The target is the chromosome partitioning protein ParB from Machinavirus, possibly a single domain of it.

Target sequence: MGTYREGPESTVTHRSHDYSVDALLDIAERHSLVQIPVSRIEWILNETTLDDERVKNADTDYPIIVLHEGSLYIVLDGAHRLAKAVAEGRDTIAAKILVPANLPKPVR

Starting binder: QSLADVTIYYLSKNFLLVVATKDGKTKERVLKFKSEKERTSAMNAIALLYKKKGNKVEAKDPYGKEYEISPDSSYKVPDDLI

A model of the two together, with the target as the first chain:
Amino acid sequence: MGTYREGPESTVTHRSHDYSVDALLDIAERHSLVQIPVSRIEWILNETTLDDERVKNADTDYPIIVLHEGSLYIVLDGAHRLAKAVAEGRDTIAAKILVPANLPKPVR
Amino acid sequence: QSLADVTIYYLSKNFLLVVATKDGKTKERVLKFKSEKERTSAMNAIALLYKKKGNKVEAKDPYGKEYEISPDSSYKVPDDLI
Repeated sequence: MGTYREGPESTVTHRSHDYSVDALLDIAERHSLVQIPVSRIEWILNETTLDDERVKNADTDYPIIVLHEGSLYIVLDGAHRLAKAVAEGRDTIAAKILVPANLPKPVR
Repeated sequence: QSLADVTIYYLSKNFLLVVATKDGKTKERVLKFKSEKERTSAMNAIALLYKKKGNKVEAKDPYGKEYEISPDSSYKVPDDLI
């Protein structure tokens, strides 16, 4: 089920665990800003419930959070920002890339 | 002429990720399709091509669920896939 969650409220589910988005943001603050190809992560949008108004209002200057797990790049936060970048035809999006060892203790 | 391990990920309904590992080096490519039917046809064609070359091939989703490879092979595999 990956990163599918309604809204940005507080948690994202990954591999049957729920993670606090605030905790992910805190960890991501220490990570370098990188540009990741949209083509590498666009697939997640088929797995995400999107709100058109949130896509319209998304600010792509704020980096998304991506988990690099093996050969997979999985969006943990920022699906609406990614959707906006895709709609704008962008080749890259600003991201903070975590690895599994960076994940906080799950809340569930 | 080393054989490669090939993993094909069903990322979502119209995307695949193809990963080939040979001699410790990995090459990866995300493919986008117009439909789920075309995506599945491509997965089958790619898997059959690499199996015919003698490679070890598996197909699974991002969470490890394996998928059966079927004989639908209408998709034309690019020469430069990986």

Nothing here is measured in a lab: all structures and binding effects are computational predictions.

Q: Tighter or looser predicted binding after S12->V + F15->W in the binder?

A: Much looser. Binder S12 hydrogen-bonds to target N46, while F15 on the next strand rests against target E42 and W43. Valine cannot make that side-chain bond, and tryptophan may be too bulky. The variant has no reliable docking position.

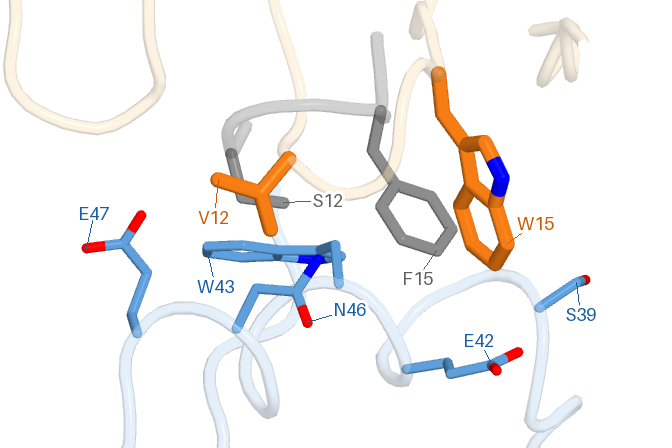
S12->V + F15->W near target E42, W43 and N46, with old side chains gray, new ones orange and target residues blue. Each close-up shows one of several predicted models, with close polar atoms joined by dashes; some don't hold up in repeat predictions, and the text doesn't count them.

Q: Is predicted binding better after L17->I + Y63->L, or not?

A: Not. It's far worse. The binder's L17 lies against target S71, and its loop residue Y63 grazes target R15. Isoleucine branches closer to the backbone and may fit poorly, but no clear complex emerges to show which mutation matters.

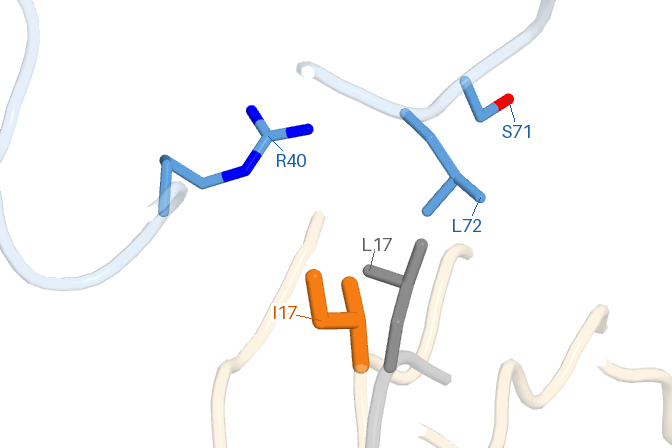
L17->I near target R40, S71 and L72.

Q: True or false: L49->E + D61->S strengthens modelled binding.

A: True, it improves. Position 49 is in the binder's helix and 61 in a loop. Neither holds a steady contact with the target, before or after, so contacts don't explain the gain. This becomes the best design so far.

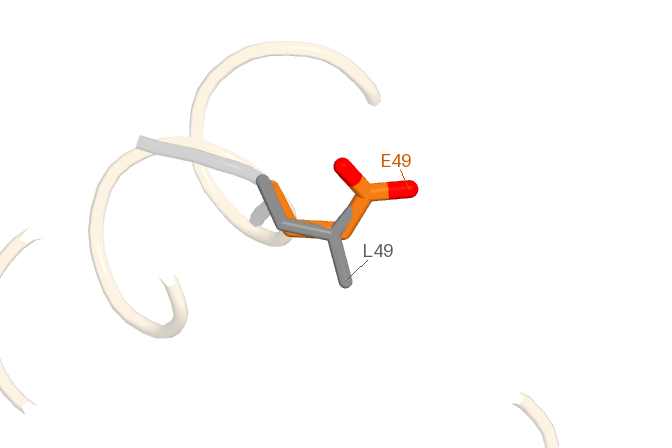
L49->E, with no target residue close enough to draw.

Q: What happens to predicted affinity with V19->T + P62->A + Y63->D + D79->L?

A: It falls. Binder D63 gains a salt bridge to target R15, but A62, while keeping the backbone hydrogen bond to R15, loses proline's packing against target W43 and L72. Binder T19 only brushes target S71, where valine sat snugly, and position 79 stays out of contact. The lost packing may outweigh the new charge pair. The mutations are dropped.

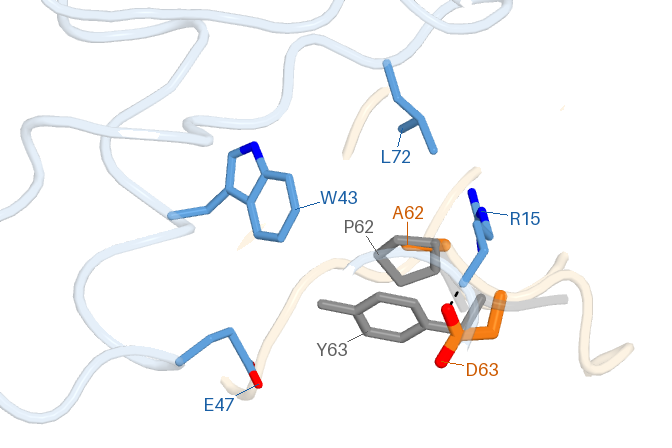
P62->A + Y63->D near target R15, W43 and L72.

Q: Could you tell me whether L11->F + P62->Q tends to improve or spoil predicted binding?

A: It spoils it badly, leaving no convincing complex. Binder L11 and P62 both lean on target W43. A larger ring at 11 could crowd that tryptophan, and flexible, polar glutamine is probably a poor substitute for compact proline.

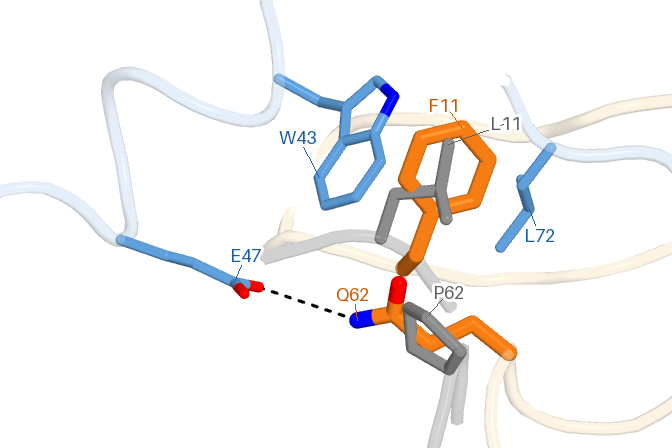
L11->F + P62->Q near target W43, E47 and L72.

Q: Tighter or looser in the model after L3->K + K22->R + K51->L?

A: Tighter. These binder positions lie in a loop, a strand and the helix, respectively. None touches the target consistently in either design, so any benefit is presumably indirect. All three mutations join the best design so far.

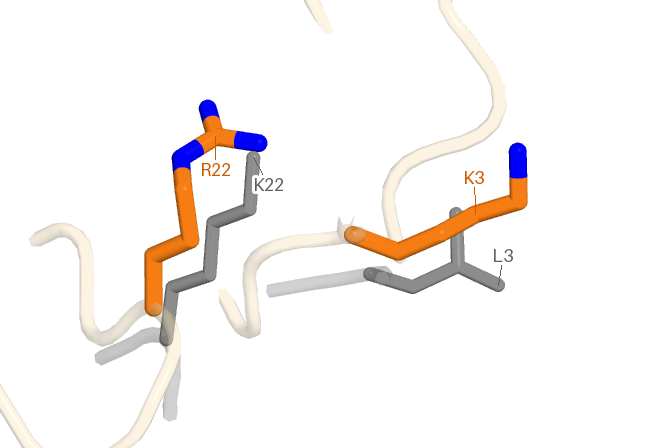
L3->K + K22->R, with no target residue within drawing range.

Q: Is computed binding better after Y10->K + I82->V, or not?

A: Not better; about the same. Neither the binder's first-strand position 10 nor its last residue engages the target. Elsewhere, binder Y63 picks up a hydrogen bond to target E47, with no evident payoff. The variant is set aside.

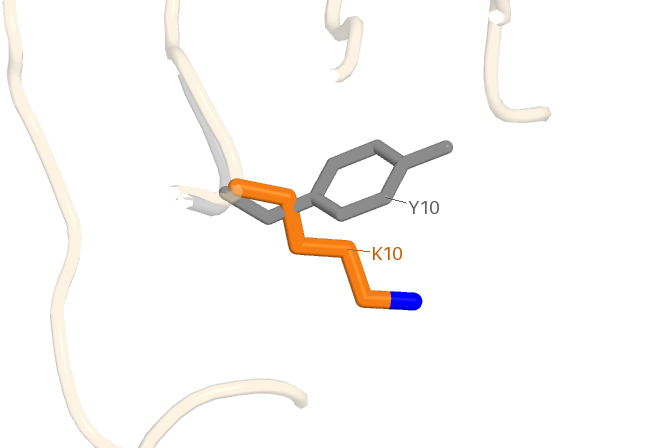
Y10->K, with no target residue near enough to show.

Q: True or false: D5->T + E36->R + E49->L + Y50->F strengthens predicted binding.

A: False; it gets weaker. Position 5 is on the binder's first strand and the rest are in its helix, all without lasting target contacts to explain the drop. E49->L undoes part of an earlier gain, but cannot be singled out. Binder E49 stays.

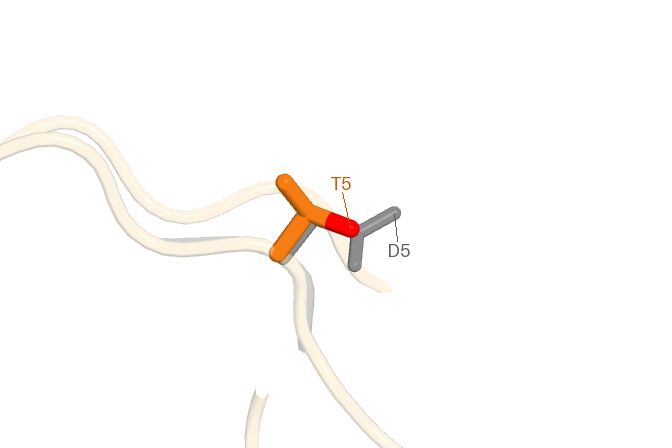
D5->T, with no target residue close enough to draw.

Q: What happens to modelled affinity when E28->R + P62->V is introduced?

A: It falls sharply, and the docking becomes uncertain. Binder E28 forms a salt bridge with target R40 and a hydrogen bond with target S71. Arginine would set positive charge against positive charge. Valine also removes the binder's proline ring from target L72, so either mutation could be responsible.

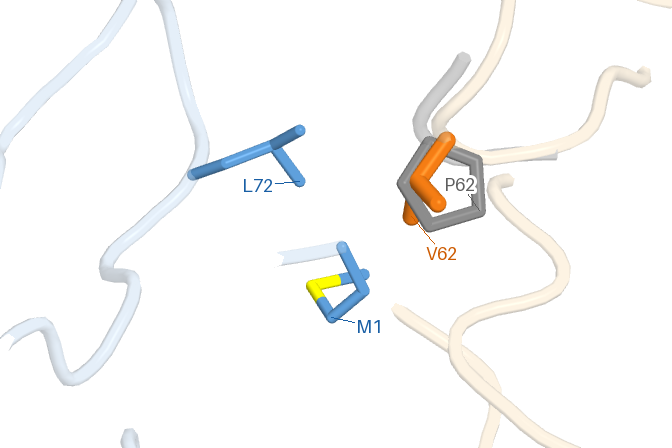
P62->V near target M1 and L72.

Q: Does Y10->K + T40->I + A59->V + S74->T tend to improve or spoil predicted binding?

A: It tends to improve it, though none of these binder positions has a steady target contact before or after. Isoleucine in the helix and valine in the fourth strand might firm up the fold, but that is a guess. Y10->K has already appeared in a neutral variant. All four enter the best design so far.

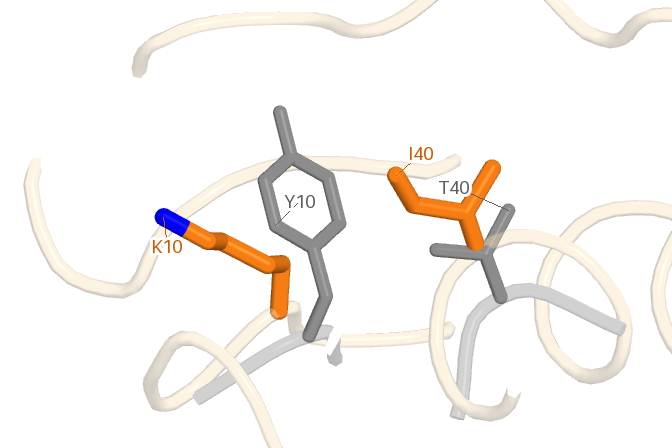
Y10->K + T40->I, with no target residue within drawing range.

Q: Tighter or looser predicted binding after Y9->L + V19->M + E28->A + P62->R?

A: Far looser, with no dependable binding arrangement. Binder Y9 and P62 press on target L72, V19 meets target S71, and E28 links to target R40 and S71. Alanine cannot make those polar links, and arginine brings charge to a hydrophobic spot, so several losses may add up.

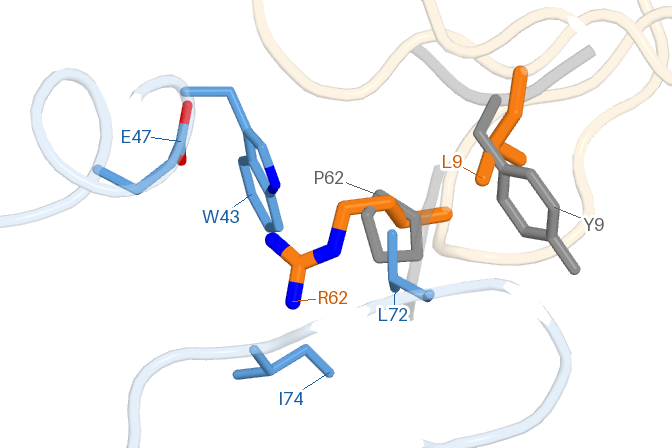
Y9->L + P62->R near target W43, L72 and I74.

Q: Is modelled binding better after Y9->E + F15->S + E28->D + V30->I, or not?

A: Not. It's much worse, and the binder has no settled placement. It gives up the aromatic rings that meet target L72 and W43. Aspartate keeps the charge at 28 but may not reach target R40, where isoleucine also adds bulk in place of binder V30.

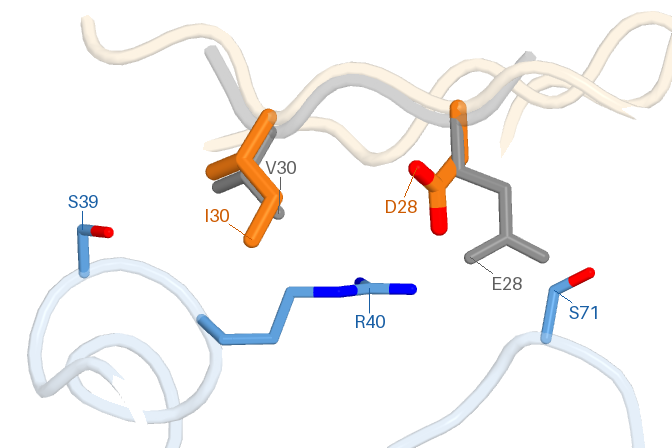
E28->D + V30->I near target S39, R40 and S71, with the variant overlaid on the earlier design's pose.

Q: True or false: N14->S + L17->K strengthens computed binding.

A: False; it gets much weaker, and no trustworthy complex forms. The binder's loop residue N14 hydrogen-bonds to target N46, a distance serine may be too short to span. Lysine replaces the leucine beside target S71 and could be repelled by nearby target R40.

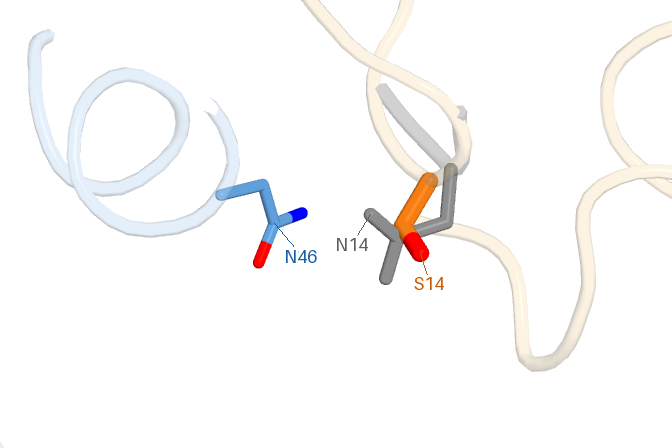
N14->S near target N46, with the variant overlaid on the earlier design's pose.

Q: What happens to predicted affinity with N14->R + E28->F + P62->Y + Y63->E?

A: It falls steeply, although the binder still docks. Binder Y62 rests on target W43 and L72, and the backbone at both 62 and 63 hydrogen-bonds to target R15. But binder R14 loses the bond to target N46, and F28 merely touches target S71, without glutamate's hydrogen bond or its salt bridge to target R40. The new contacts apparently cannot make up for these losses.

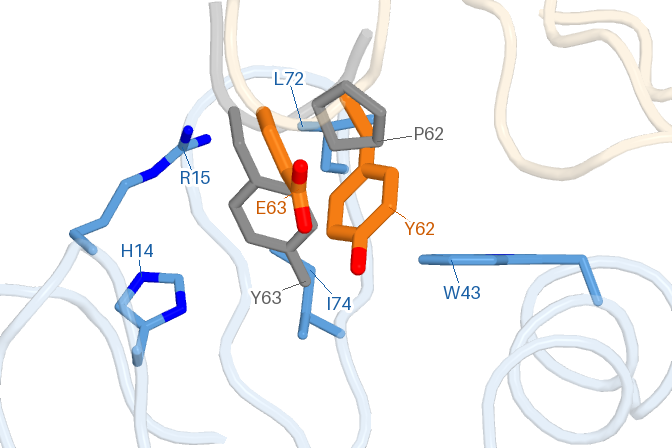
P62->Y + Y63->E near target R15, W43 and L72.

Q: Would you let me know whether K13->G + Y63->F improves or spoils modelled binding?

A: It spoils it severely. Binder F63 now packs against target W43, and G13 skims target N46 much as lysine did. However, binder S12 and N14 lose their original hydrogen bonds to N46, with S12 instead bonding to it through the backbone and also to target E47. Glycine may loosen the turn that aims these side chains.

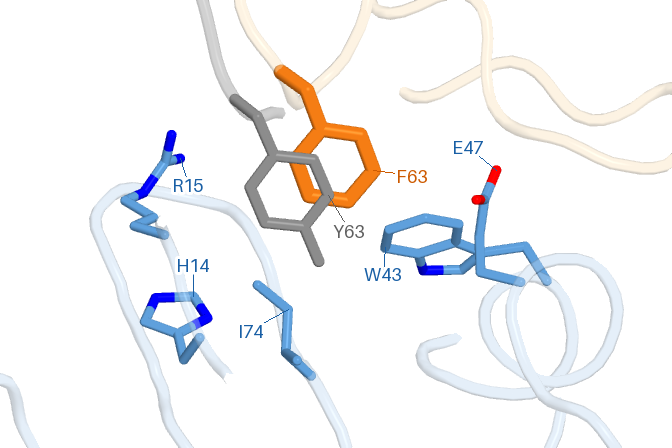
Y63->F near target R15, W43 and E47.

Q: Tighter or looser predicted binding after Y9->K + L17->R + V30->A + K32->Y?

A: Much looser, with no credible docking. Charged side chains replace binder Y9 and L17, which lie on target L72 and S71. Alanine offers target R40 less surface than valine, and tyrosine cannot reproduce binder K32's salt bridge to target E42. Any of these could contribute.

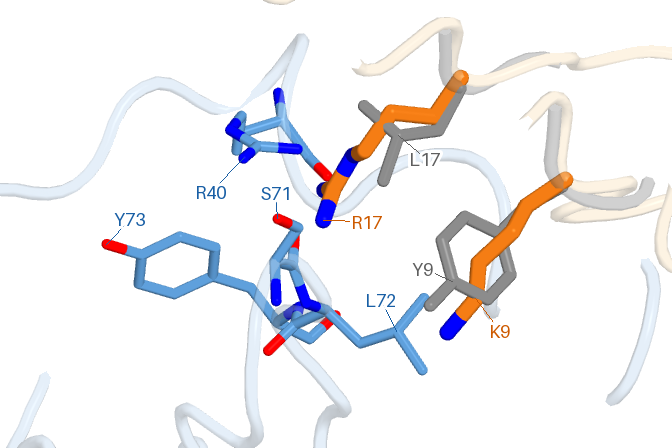
Y9->K + L17->R near target R40, S71 and L72, with the variant overlaid on the earlier design's pose.

Q: Is computed binding better after L11->F + S12->H + V19->Q, or not?

A: Not. It's far worse, and the binder's position is unresolved. Larger side chains replace binder L11, S12 and V19, which meet target W43, N46 and S71, respectively. Crowding is plausible, and fits the earlier variants that enlarged 11 or 12.

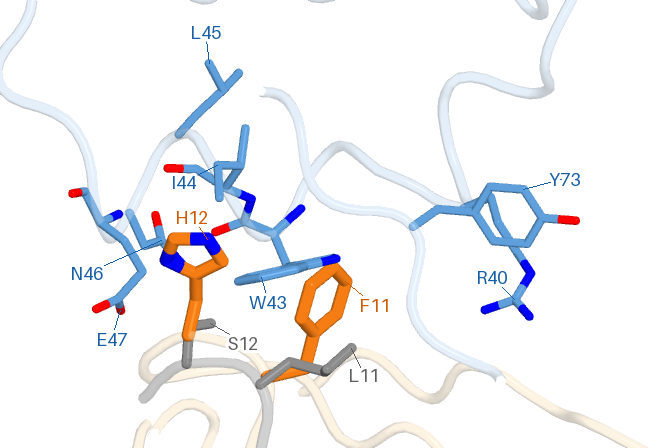
L11->F + S12->H near target W43, N46 and E47, with the variant overlaid on the earlier design's pose.

Q: True or false: K13->Y + V30->P strengthens predicted binding.

A: True, it improves. Binder Y13 packs against target N46, which lysine only grazed, and P30 preserves valine's contact with target R40. The broad tyrosine ring is a plausible source of the gain, though neither mutation is tried alone. Both are kept.

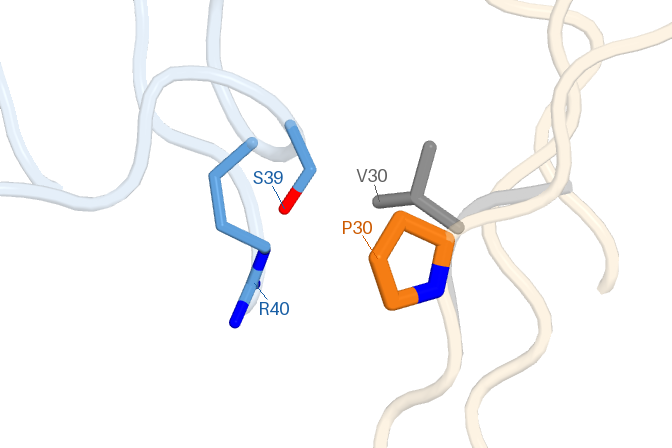
V30->P near target S39 and R40.

That variant is the best overall, with a confidently modelled interface and far better predicted binding than the start. It carries L3->K + Y10->K + K13->Y + K22->R + V30->P + T40->I + L49->E + K51->L + A59->V + D61->S + S74->T.

Final binder: QSKADVTIYKLSYNFLLVVATRDGKTKERPLKFKSEKERISAMNAIALEYLKKGNKVEVKSPYGKEYEISPDSTYKVPDDLI

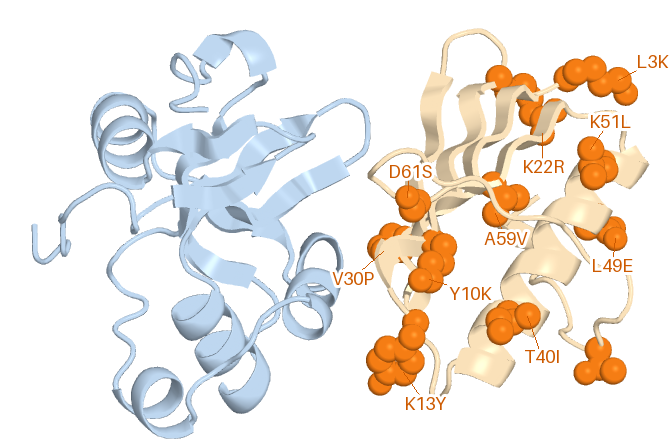
The final complex, with the target pale blue, the binder pale orange and side chains that differ from the start as orange spheres.

So what does this target want? The predictions favor close-fitting hydrophobic side chains over its W43 and L72: binder L11 and F15 on W43, Y9 on L72, and P62 on both, with its backbone hydrogen-bonded to target R15. At target N46, they favor small polar partners, binder S12 and N14, flanking an aromatic Y13.

Along the rest of the binder's sheet, they favor nonpolar L17 and V19 against target S71, a compact residue at 30 against target R40, and complementary charges: E28 for target R40 and K32 for target E42.

The changes to avoid appear to be extra bulk at binder 11 and 12, glycine at 13, positive charge at 9 or 17, and replacing E28, P62 or Y63. Mutations always come in groups here, so each warning is an inference. Most predicted gains come from leaving the contacting residues intact and changing positions away from the interface.